# Mutating an antibody Fv against a bacterial DUF2922 protein

The starting design was an antibody Fv modelled against a bacterial DUF2922 domain-containing protein, lying across a helical stretch, its loops and a neighbouring strand.

Target: MGERRFFKVLVYEGGEEPKVEVTVPLKLAKWALKILPVVKGEVEKHADLDFESLKELLEEGFNELEELEPLDLVKVNDGDTRVRIAIE

Starting Fv: VH: QVQLVQSGAEMKKPGASVKVSCKASGYSSTFFYIHWVRQAPGQGLEWMGWIYLKSGRTNYAQKFQDWVTMTRDTSINTAYMELRLRSDDTAVYYCARSLPAVLIGAGWDWGQGTLVTVSS VL: DIQMTQSPSFLSASVGDRVTITCRASQGIYSNLAWYQQKPGKAPKLLIYAADSLHRGVPSRFGGSGSGTEFTLTISSLQPEDFATYYCQQHRSLPFTFGPGTKVEIK

Computed backbone of the complex, before any changes:
Amino acid sequence: MGERRFFKVLVYEGGEEPKVEVTVPLKLAKWALKILPVVKGEVEKHADLDFESLKELLEEGFNELEELEPLDLVKVNDGDTRVRIAIE
Amino acid sequence: QVQLVQSGAEMKKPGASVKVSCKASGYSSTFFYIHWVRQAPGQGLEWMGWIYLKSGRTNYAQKFQDWVTMTRDTSINTAYMELRLRSDDTAVYYCARSLPAVLIGAGWDWGQGTLVTVSS
Amino acid sequence: DIQMTQSPSFLSASVGDRVTITCRASQGIYSNLAWYQQKPGKAPKLLIYAADSLHRGVPSRFGGSGSGTEFTLTISSLQPEDFATYYCQQHRSLPFTFGPGTKVEIK
């Protein structure tokens, strides 16, 4: 029996408690697509990225997601704002 | 862990073009980027651009914009880099796979490299 | 373009030593930094991404830290297989750029 895997989105704004906390089983990661617009602007301030490719991965790339070891897909920290999008 | 296989070494003259292939084997997914990075003999690494395999979208470093064309064939999970060569383009040309989102630039897996020698 | 520098260019060390390599960016890149190891005749190998995240299969003696413009790679106890050239690379902005490398040699 395999270990459960998760897709996580965490957004902090000036505190220890997250303003946004989404955890879904990795099999359901495409449901996290609803949170992507909320974090897109902050993430794009911190790195050049192709949000369309992330969207496509979450919608259609389940097998690719399952092959990944635990990692941070997005990790942003600019003092008051911290954003983490991760596979665990 | 190496799952990118590149075409063999090439010897060319200035003004010719070279087309280097990079086949991603062991995976059927096309949800990844292929970066091309070159290394002249005894020198550091220079990023040339990327192609997103699923869509064929590209981004070239400005230095290479008029000289390089990156393409792919999703049916065989292969990326191509074609370069119009000048005398200072002797280098090992690497392909590297990266993942979507903000990790686009980090090379997760690398091909073995393709030596392109340009001699007049 | 974001210019990357590394210090030192060369480092002579013995097995068991703690090794620290510094990388600096010409402007802020937050934590968008990767570290690679390259041995002669071989492709680079990813060690660290996002400044401090260890790539799969990389020994725990490797560690990364830093943010903004200054970053370090640390090898806590140098092993014979760690003699190589180490490159940093920013992945914040196109074009992605590499540091000039730090060669770690046998003392």
């Amino acid at each position: 029996m395999g270990e459960r895997r998760f897709f996580k989105v965490l957004v902090y704004e000036g505190g220890e408690e997250p303003k946004v906390e989404v955890t879904v089983p990795l099999k359901l990661a495409k449901w996290a697509l609803k949170i992507l617009p909320v974090v897109k602007g902050e993430v794009e301030k911190h790195a050049d990225l192709d949000f369309e490719s992330l969207k496509e991965l979450l919608e259609e790339g389940f097998n690719e997601l399952e092959e990944l070891e635990p990692l941070d897909l997005v990790k942003v920290n600019d003092g008051d704002t911290r954003v983490r999008i991760a596979i665990e | 862990q190496v799952q990118l296989v590149q075409s063999g070494a090439e010897m060319k003259k200035p003004g010719a073009s070279v087309k280097v292939s990079c086949k991603a084997s062991g995976y059927s997914s096309t949800f990844f980027y292929i970066h091309w990075v070159r290394q002249a003999p005894g020198q550091g690494l220079e990023w040339m651009g990327w192609i997103y395999l699923k869509s064929g979208r590209t981004n070239y470093a400005q230095k290479f914009q008029d000289w390089v064309t990156m393409t792919r064939d999703t049916s065989i999970n292969t990326a191509y880099m074609e370069l119009r060569l000048r005398s200072d383009d002797t280098a090992v040309y690497y392909c590297a796979r990266s993942l979507p989102a903000v990790l686009i630039g980090a090379g997760w897996d690398w091909g073995q490299g393709t030596l392109v020698t340009v001699s007049s | 373009d974001i210019q990357m520098t590394q210090s030192p260019s060369f480092l002579s060390a013995s097995v068991g030593d703690r090794v620290t390599i510094t990388c600096r960016a010409s402007q802020g890149i937050y934590s968008n930094l990767a570290w690679y190891q390259q041995k002669p005749g071989k492709a680079p190998k990813l060690l660290i991404y996002a400044a401090d995240s260890l790539h799969r299969g990389v020994p725990s003696r490797f560690g990364g830290s830093g943010s903004g413009t200054e970053f370090t790679l640390t090898i806590s106890s140098l092993q014979p297989e760690d003699f190589a050239t180490y490159y940093c690379q920013q992945h914040r902005s196109l074009p992605f750029t590499f540091g000039p490398g730090t060669k770690v040699e046998i003392k």

Binder residues carry HC (heavy chain) or LC (light chain), and residues without a prefix belong to the target. Numbering runs sequentially along each chain, not by an antibody scheme. Nothing was measured experimentally: all structures and binding effects were computational predictions.

In CDR-H3, HC Leu99 through HC Val102 rested on a hydrophobic patch that included Leu49, Leu54, Leu57, Leu68 and Val74. Salt bridges surrounded it, joining HC Lys54 to Glu60, HC Arg57 to Asp50, LC Arg92 to Asp48, LC Arg56 to Glu69 and LC Asp52 to Lys75. Each mutant was built on, and compared with, the best design so far, called the baseline.

## 1. HC Tyr52 to Leu, HC Pro100 to Leu, LC Ser53 to Arg

This mutant came out far behind in the prediction. HC Tyr52 had rested against Ser53, and HC Pro100 against Ser53 and Leu57. The mutant could not be placed reliably on the target, so its contacts were unknown. Losing the proline may have loosened CDR-H3, but no single mutation could be blamed.

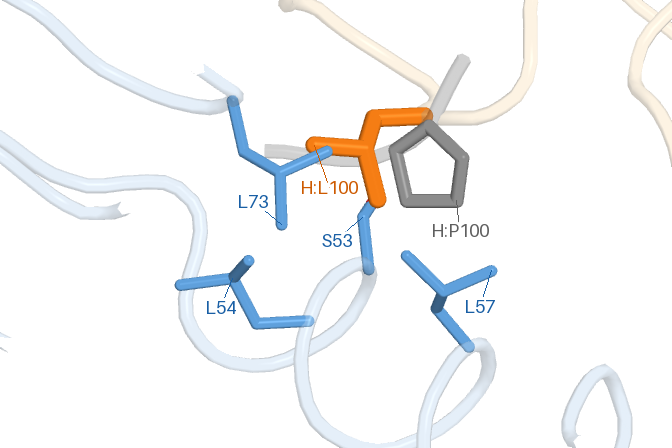
HC Pro100 to Leu near Ser53, Leu54 and Leu57, with the old side chain gray, the new one orange and target residues blue. These views use one predicted model apiece and draw its polar contacts as dashes; the description keeps to bonds found in a majority of the models.

## 2. HC Arg57 to Lys, LC Tyr30 to Phe, LC Ser93 to Gln

By the score, this mutant was level with the baseline, and it was not kept. HC Lys57 preserved the salt bridge to Asp50, LC Phe30 still lay against His46 and Asp78, and LC Gln93 only grazed Asp48, as serine had. Retaining the charge and the ring was apparently enough.

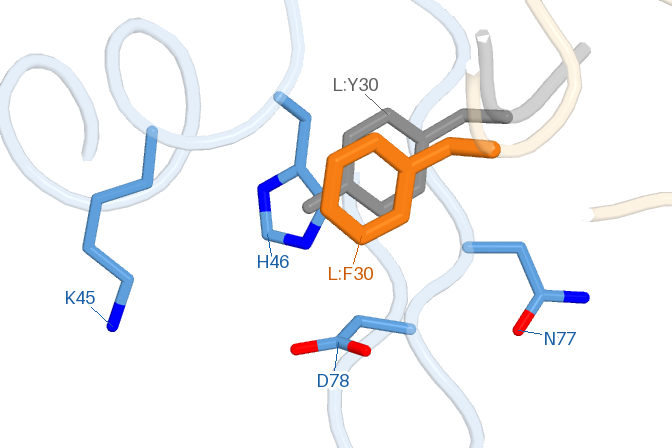
LC Tyr30 to Phe beside His46 and Asp78.

## 3. HC Val102 to Thr

The prediction was essentially unchanged, so the baseline stayed. Valine had packed against Leu49 and Val74, whereas the similarly shaped but more polar threonine only brushed Leu49 and Leu73. HC Trp108 gained contact with Leu71, perhaps offsetting the loss.

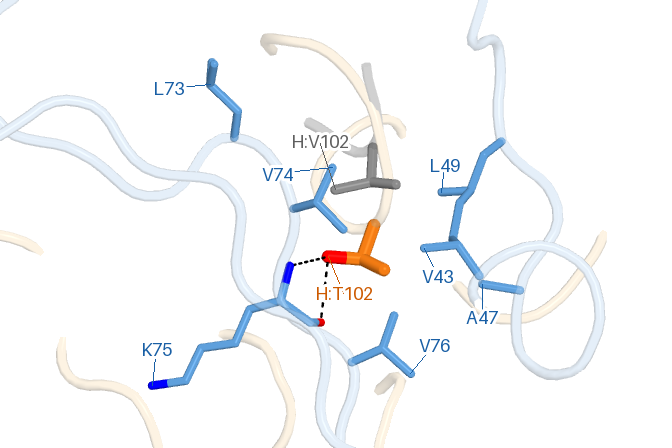
HC Val102 to Thr among Leu49, Leu73 and Val74.

## 4. HC Phe31 to Thr, HC Val102 to Thr, HC Leu103 to Asn

This combination was superior by the score and became the baseline. HC Thr31 traded the ring's broad packing for a hydrogen bond and contact with Glu60. HC Ser29 also bonded to Glu60 and HC Ser28 to Glu67, while HC Lys54 lost its salt bridge.

HC Thr102 lay against Leu73. HC Asn103, replacing a leucine with no lasting contact, reached Ala47, Leu49 and the Lys75 backbone. Since HC Thr102 alone had been neutral, the gain probably needed at least one of the other mutations.

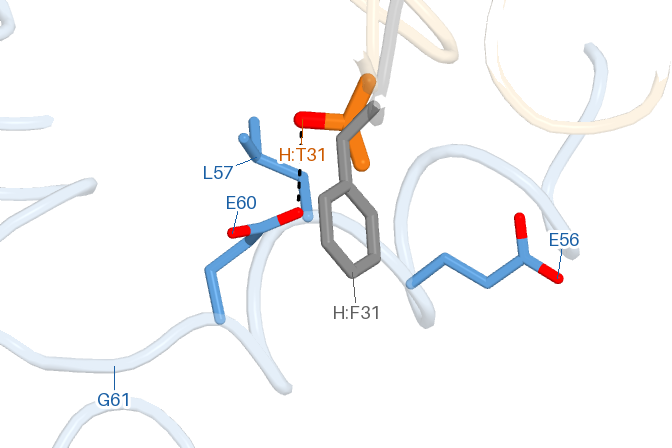
HC Phe31 to Thr beside Glu56, Leu57 and Glu60.

## 5. HC Tyr52 to Glu, LC Arg92 to His, LC Ser93 to Gly

The mutant fell behind the new baseline in the prediction. HC Tyr52 had hydrogen-bonded to Glu56, and glutamate put a like charge there instead. LC His92 lost arginine's salt bridge to Asp48 and its backbone hydrogen bonds, while LC Gly93 gave up little. A more negative binder plausibly suited this acidic surface poorly.

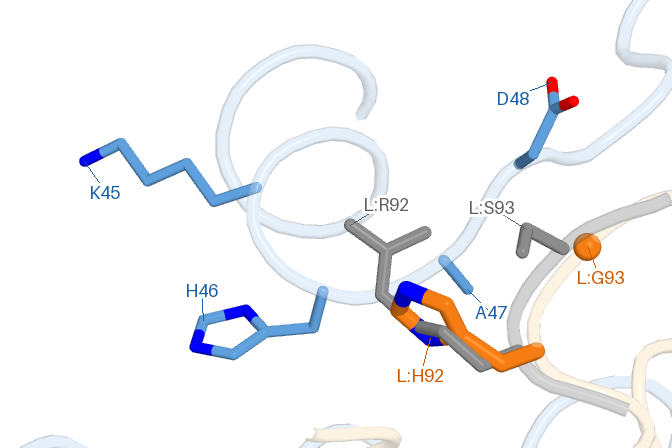
LC Arg92 to His and LC Ser93 to Gly near His46, Ala47 and Asp48.

## 6. HC Gly26 to Thr, HC Ser28 to Arg, LC Arg92 to Tyr

These mutations were far inferior by the score. HC Arg28 replaced serine's hydrogen bonds to Glu67 with a salt bridge, and HC Tyr27 lost its packing there. LC Tyr92 kept the backbone bond to Asp48 but could not pair with its charge. HC Thr26 made no stable contact, though replacing a flexible glycine may have distorted CDR-H1.

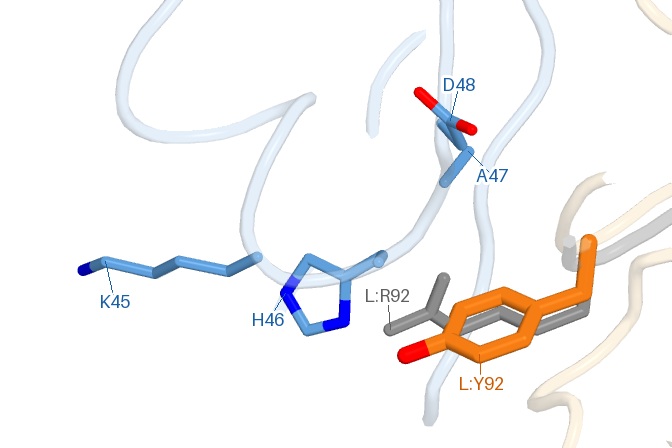
LC Arg92 to Tyr alongside His46, Ala47 and Asp48.

## 7. HC Ser28 to Lys, HC Ser29 to Asn, HC Arg57 to Ala

The prediction put this mutant behind. The serines' hydrogen bonds to Glu67 and Glu60 vanished, leaving their replacements near Glu64, and HC Thr31 also let go of Glu60. HC Ala57 removed the salt bridge to Asp50. A restored bridge from HC Lys54 to Glu60 evidently did not compensate.

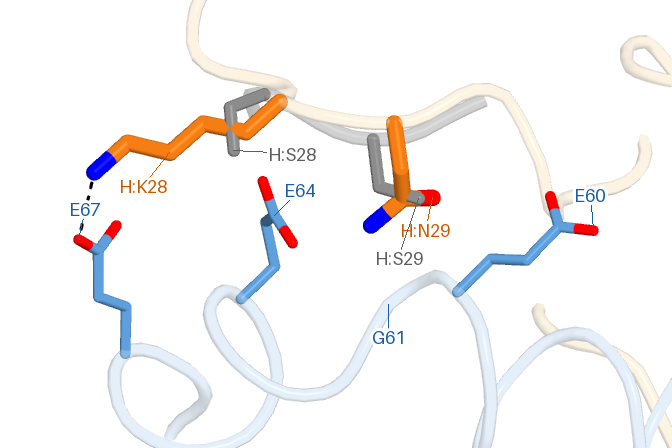
HC Ser28 to Lys and HC Ser29 to Asn near Glu60, Glu64 and Glu67.

## 8. HC Thr31 to His, HC Lys54 to Arg, HC Trp108 to Glu

This set proved inferior by the score. HC His31 packed more broadly than threonine but lost the hydrogen bond to Glu60, which now paired with HC Arg54. HC Glu108 abandoned tryptophan's contact with Leu71. Either the lost hydrophobic cover or the rearranged CDR-H1 bonds could have outweighed the gains.

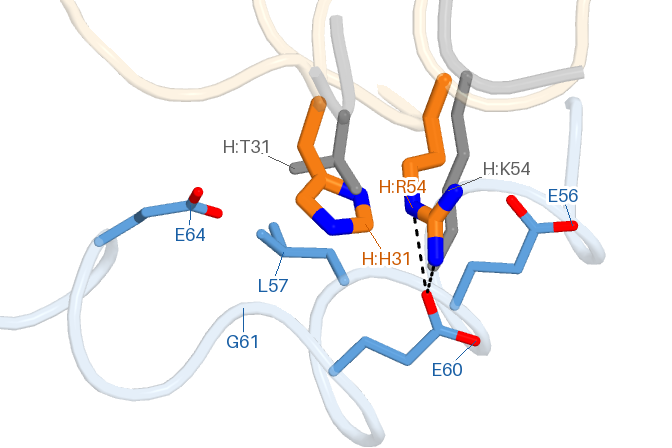
HC Thr31 to His and HC Lys54 to Arg near Glu56, Glu60 and Glu64.

## 9. LC Ser53 to Arg

On its own, this mutation came out behind in the prediction. Serine had hydrogen-bonded to Lys75. Arginine gained a salt bridge to Asp72 but brought its positive charge close to Lys75 and Arg84, and that repulsion probably cost more than the bridge returned.

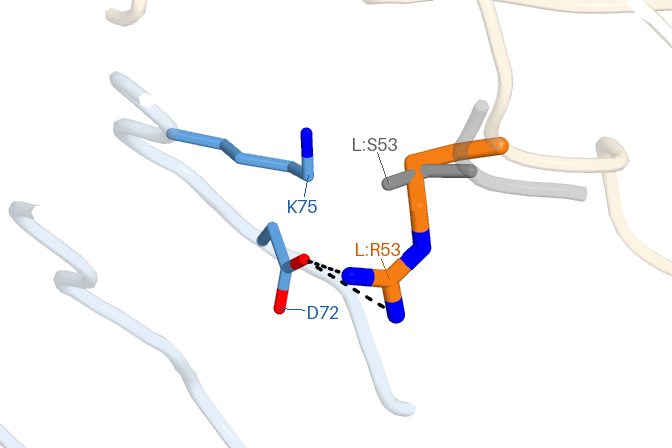
LC Ser53 to Arg beside Asp72 and Lys75.

## 10. HC Tyr27 to Ala, HC Ser28 to Phe, LC Ser93 to Asp

Here the mutant finished far behind in the prediction. HC Ala27 lost tyrosine's packing on Glu67 and Leu68, and HC Phe28 exchanged the bonds to Glu67 for a backbone bond to Glu64. The neighbouring hydrogen bonds to Glu60 went too, suggesting a wider disturbance of CDR-H1. LC Asp93 found no lasting partner.

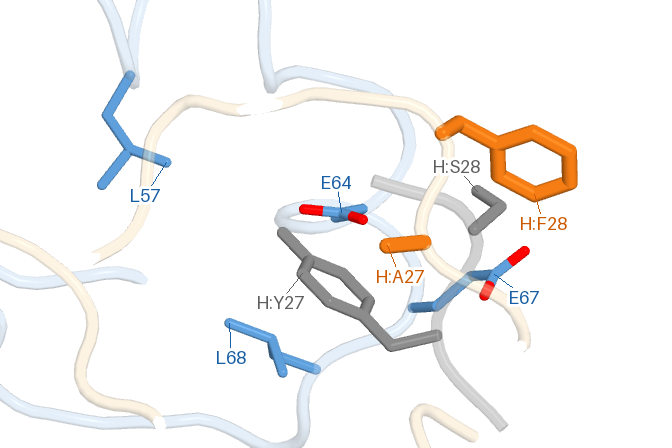
HC Tyr27 to Ala and HC Ser28 to Phe near Glu64, Glu67 and Leu68.

## 11. HC Ser29 to Pro, HC Leu99 to Lys, HC Trp108 to Leu

By the score, the result was greatly inferior. HC Pro29 could not donate serine's hydrogen bond to Glu60, and HC Ser28 lost Glu67. HC Leu99 had touched Leu68, Leu71 and Leu73, but lysine kept only Leu71, which HC Leu108 no longer reached. Placing a charge among leucines was one likely penalty.

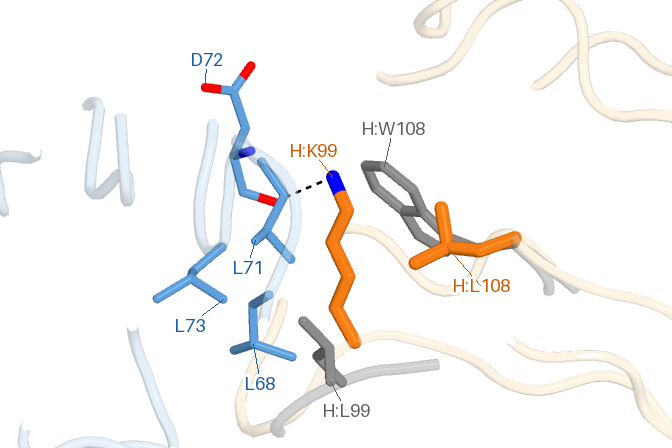
HC Leu99 to Lys and HC Trp108 to Leu near Leu68, Leu71 and Leu73.

## 12. HC Lys54 to Arg, HC Ala101 to Gly, LC Phe96 to Tyr

This mutant came out ahead in the prediction and replaced mutant 4 as the baseline. HC Arg54 formed a salt bridge with Glu56, which lysine had scarcely reached. LC Tyr96, with its added hydroxyl, hydrogen-bonded to Asp48 where phenylalanine had made no stable contact.

HC Gly101 gave up alanine's contacts with Ser53 and Leu54, while HC Pro100 picked up Leu54. The credit could not be divided, and HC Arg54 had also appeared in the inferior mutant 8.

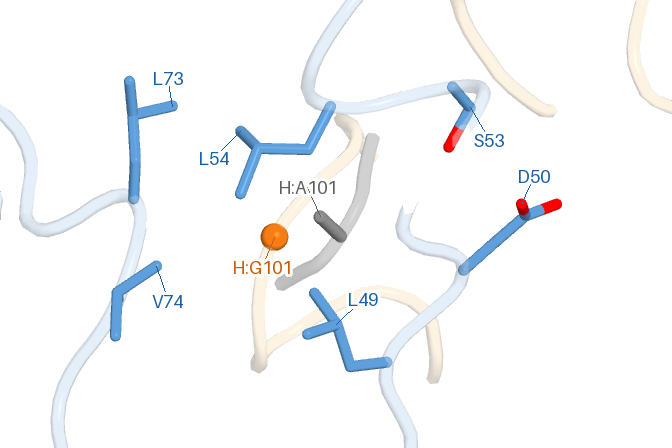
HC Ala101 to Gly among Leu49, Ser53, Leu54 and Leu73.

## 13. HC Leu99 to Ile

The swap roughly tied with the baseline by the score and was not carried forward. Isoleucine kept leucine's contact with Leu68 and added Leu71, suggesting that this site accepted either branched hydrocarbon.

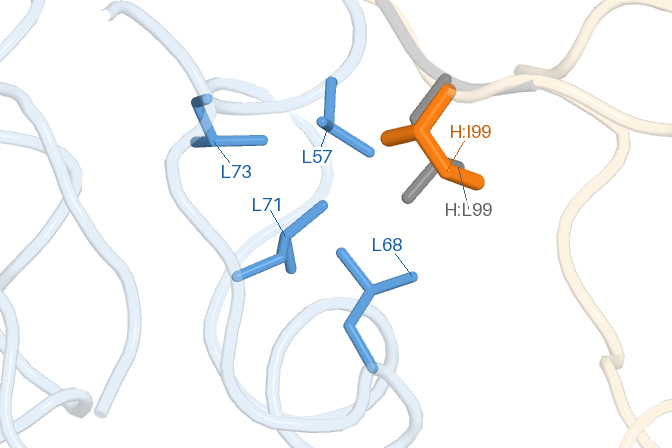
HC Leu99 to Ile beside Leu68 and Leu71.

## 14. HC Gly101 to Asn

Asparagine was inferior to glycine by the score. It packed on Leu73, which glycine had only skimmed, but HC Thr102 lost Ala47, Val74 and its bond to the Lys75 backbone. Although HC Asn103 took over that bond, the larger side chain seemed to unseat the loop.

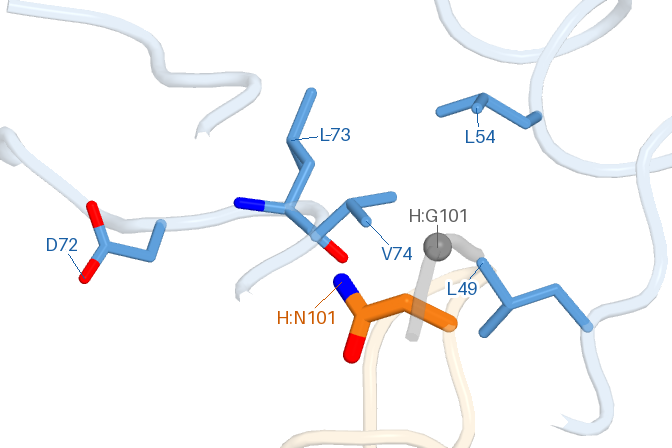
HC Gly101 to Asn near Leu49, Leu54 and Leu73.

## 15. HC Thr102 to Tyr

This mutation left the design behind in the prediction. Tyrosine kept the backbone pairing with Leu73 and packed along the strand, but lost threonine's contact with Ala47 and its bond to the Lys75 backbone. The salt bridge from LC Asp52 to Lys75 also broke. The ring was probably too bulky for a site that had accepted valine and threonine.

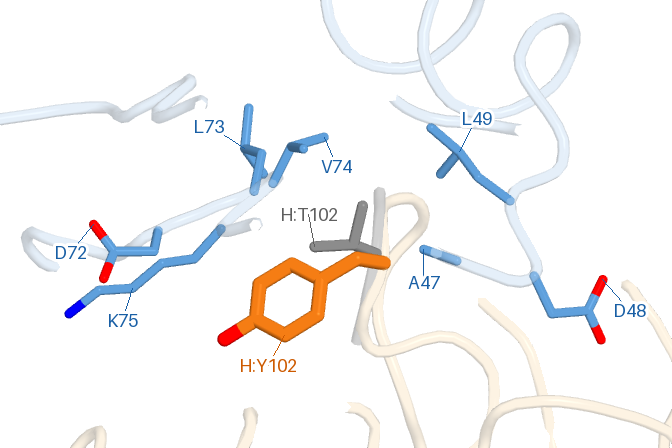
HC Thr102 to Tyr near Ala47, Leu73, Val74 and Lys75.

## 16. LC Ser31 to Leu

Leucine was superior by the score and was kept. Serine had hardly reached Asn77, whereas leucine lay against Lys75, Val76 and Asn77. It presumably helped by covering more of the strand without adding charge near Lys75.

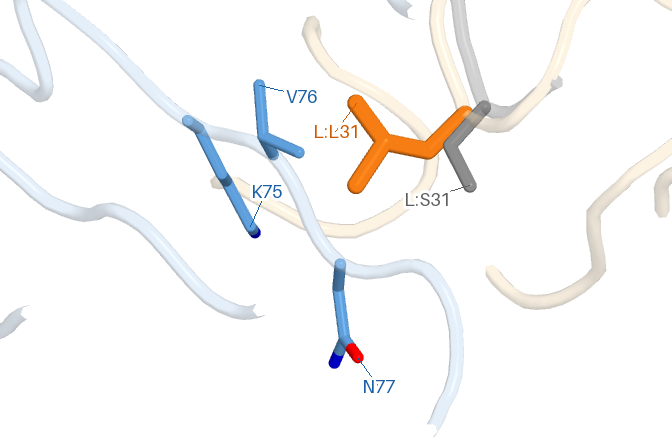
LC Ser31 to Leu beside Lys75, Val76 and Asn77.

## The resulting design

Mutant 16 was the best overall, far ahead of the start in the prediction and with a confidently modelled interface. It carried HC Phe31 to Thr, HC Lys54 to Arg, HC Ala101 to Gly, HC Val102 to Thr, HC Leu103 to Asn, LC Ser31 to Leu and LC Phe96 to Tyr.

Final Fv: VH: QVQLVQSGAEMKKPGASVKVSCKASGYSSTTFYIHWVRQAPGQGLEWMGWIYLRSGRTNYAQKFQDWVTMTRDTSINTAYMELRLRSDDTAVYYCARSLPGTNIGAGWDWGQGTLVTVSS VL: DIQMTQSPSFLSASVGDRVTITCRASQGIYLNLAWYQQKPGKAPKLLIYAADSLHRGVPSRFGGSGSGTEFTLTISSLQPEDFATYYCQQHRSLPYTFGPGTKVEIK

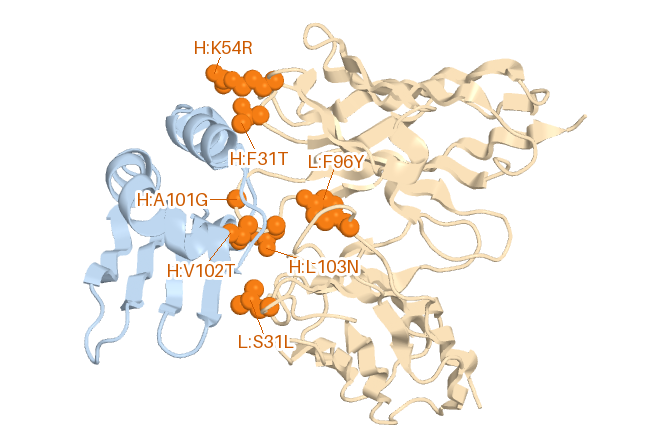
The whole final complex, with the target pale blue, the binder pale orange and side chains changed from the start as orange spheres.

## What this target wanted from a binder

At the hydrophobic centre, the predictions favored a compact CDR-H3: leucine or isoleucine at HC 99, the retained HC Pro100, a very small residue at HC 101 and a threonine-sized one at HC 102, whose backbone paired with Leu73. HC Trp108 covered Leu71. Further along the strand, LC Leu31 gave the only predicted gain traceable to a single mutation.

Around the acidic rim, they favored well-placed hydrogen-bond donors and positive charges. HC Ser28, HC Ser29 and HC Thr31 held Glu67 and Glu60, with HC Tyr27 packing alongside. HC Tyr52 and HC Arg54 met Glu56, arginine or lysine at HC 57 met Asp50, and LC Tyr96 and the LC Arg92 backbone met Asp48. These preferences came from combined mutations and were therefore less certain.

The predictions disfavored bulk at HC 101 and HC 102, and arginine at LC 53 beside Lys75. The combined mutants also argued against large residues at HC 28, an acid beside Glu56 and charges on the leucine patch. A new salt bridge was often insufficient when existing hydrogen bonds were lost with it.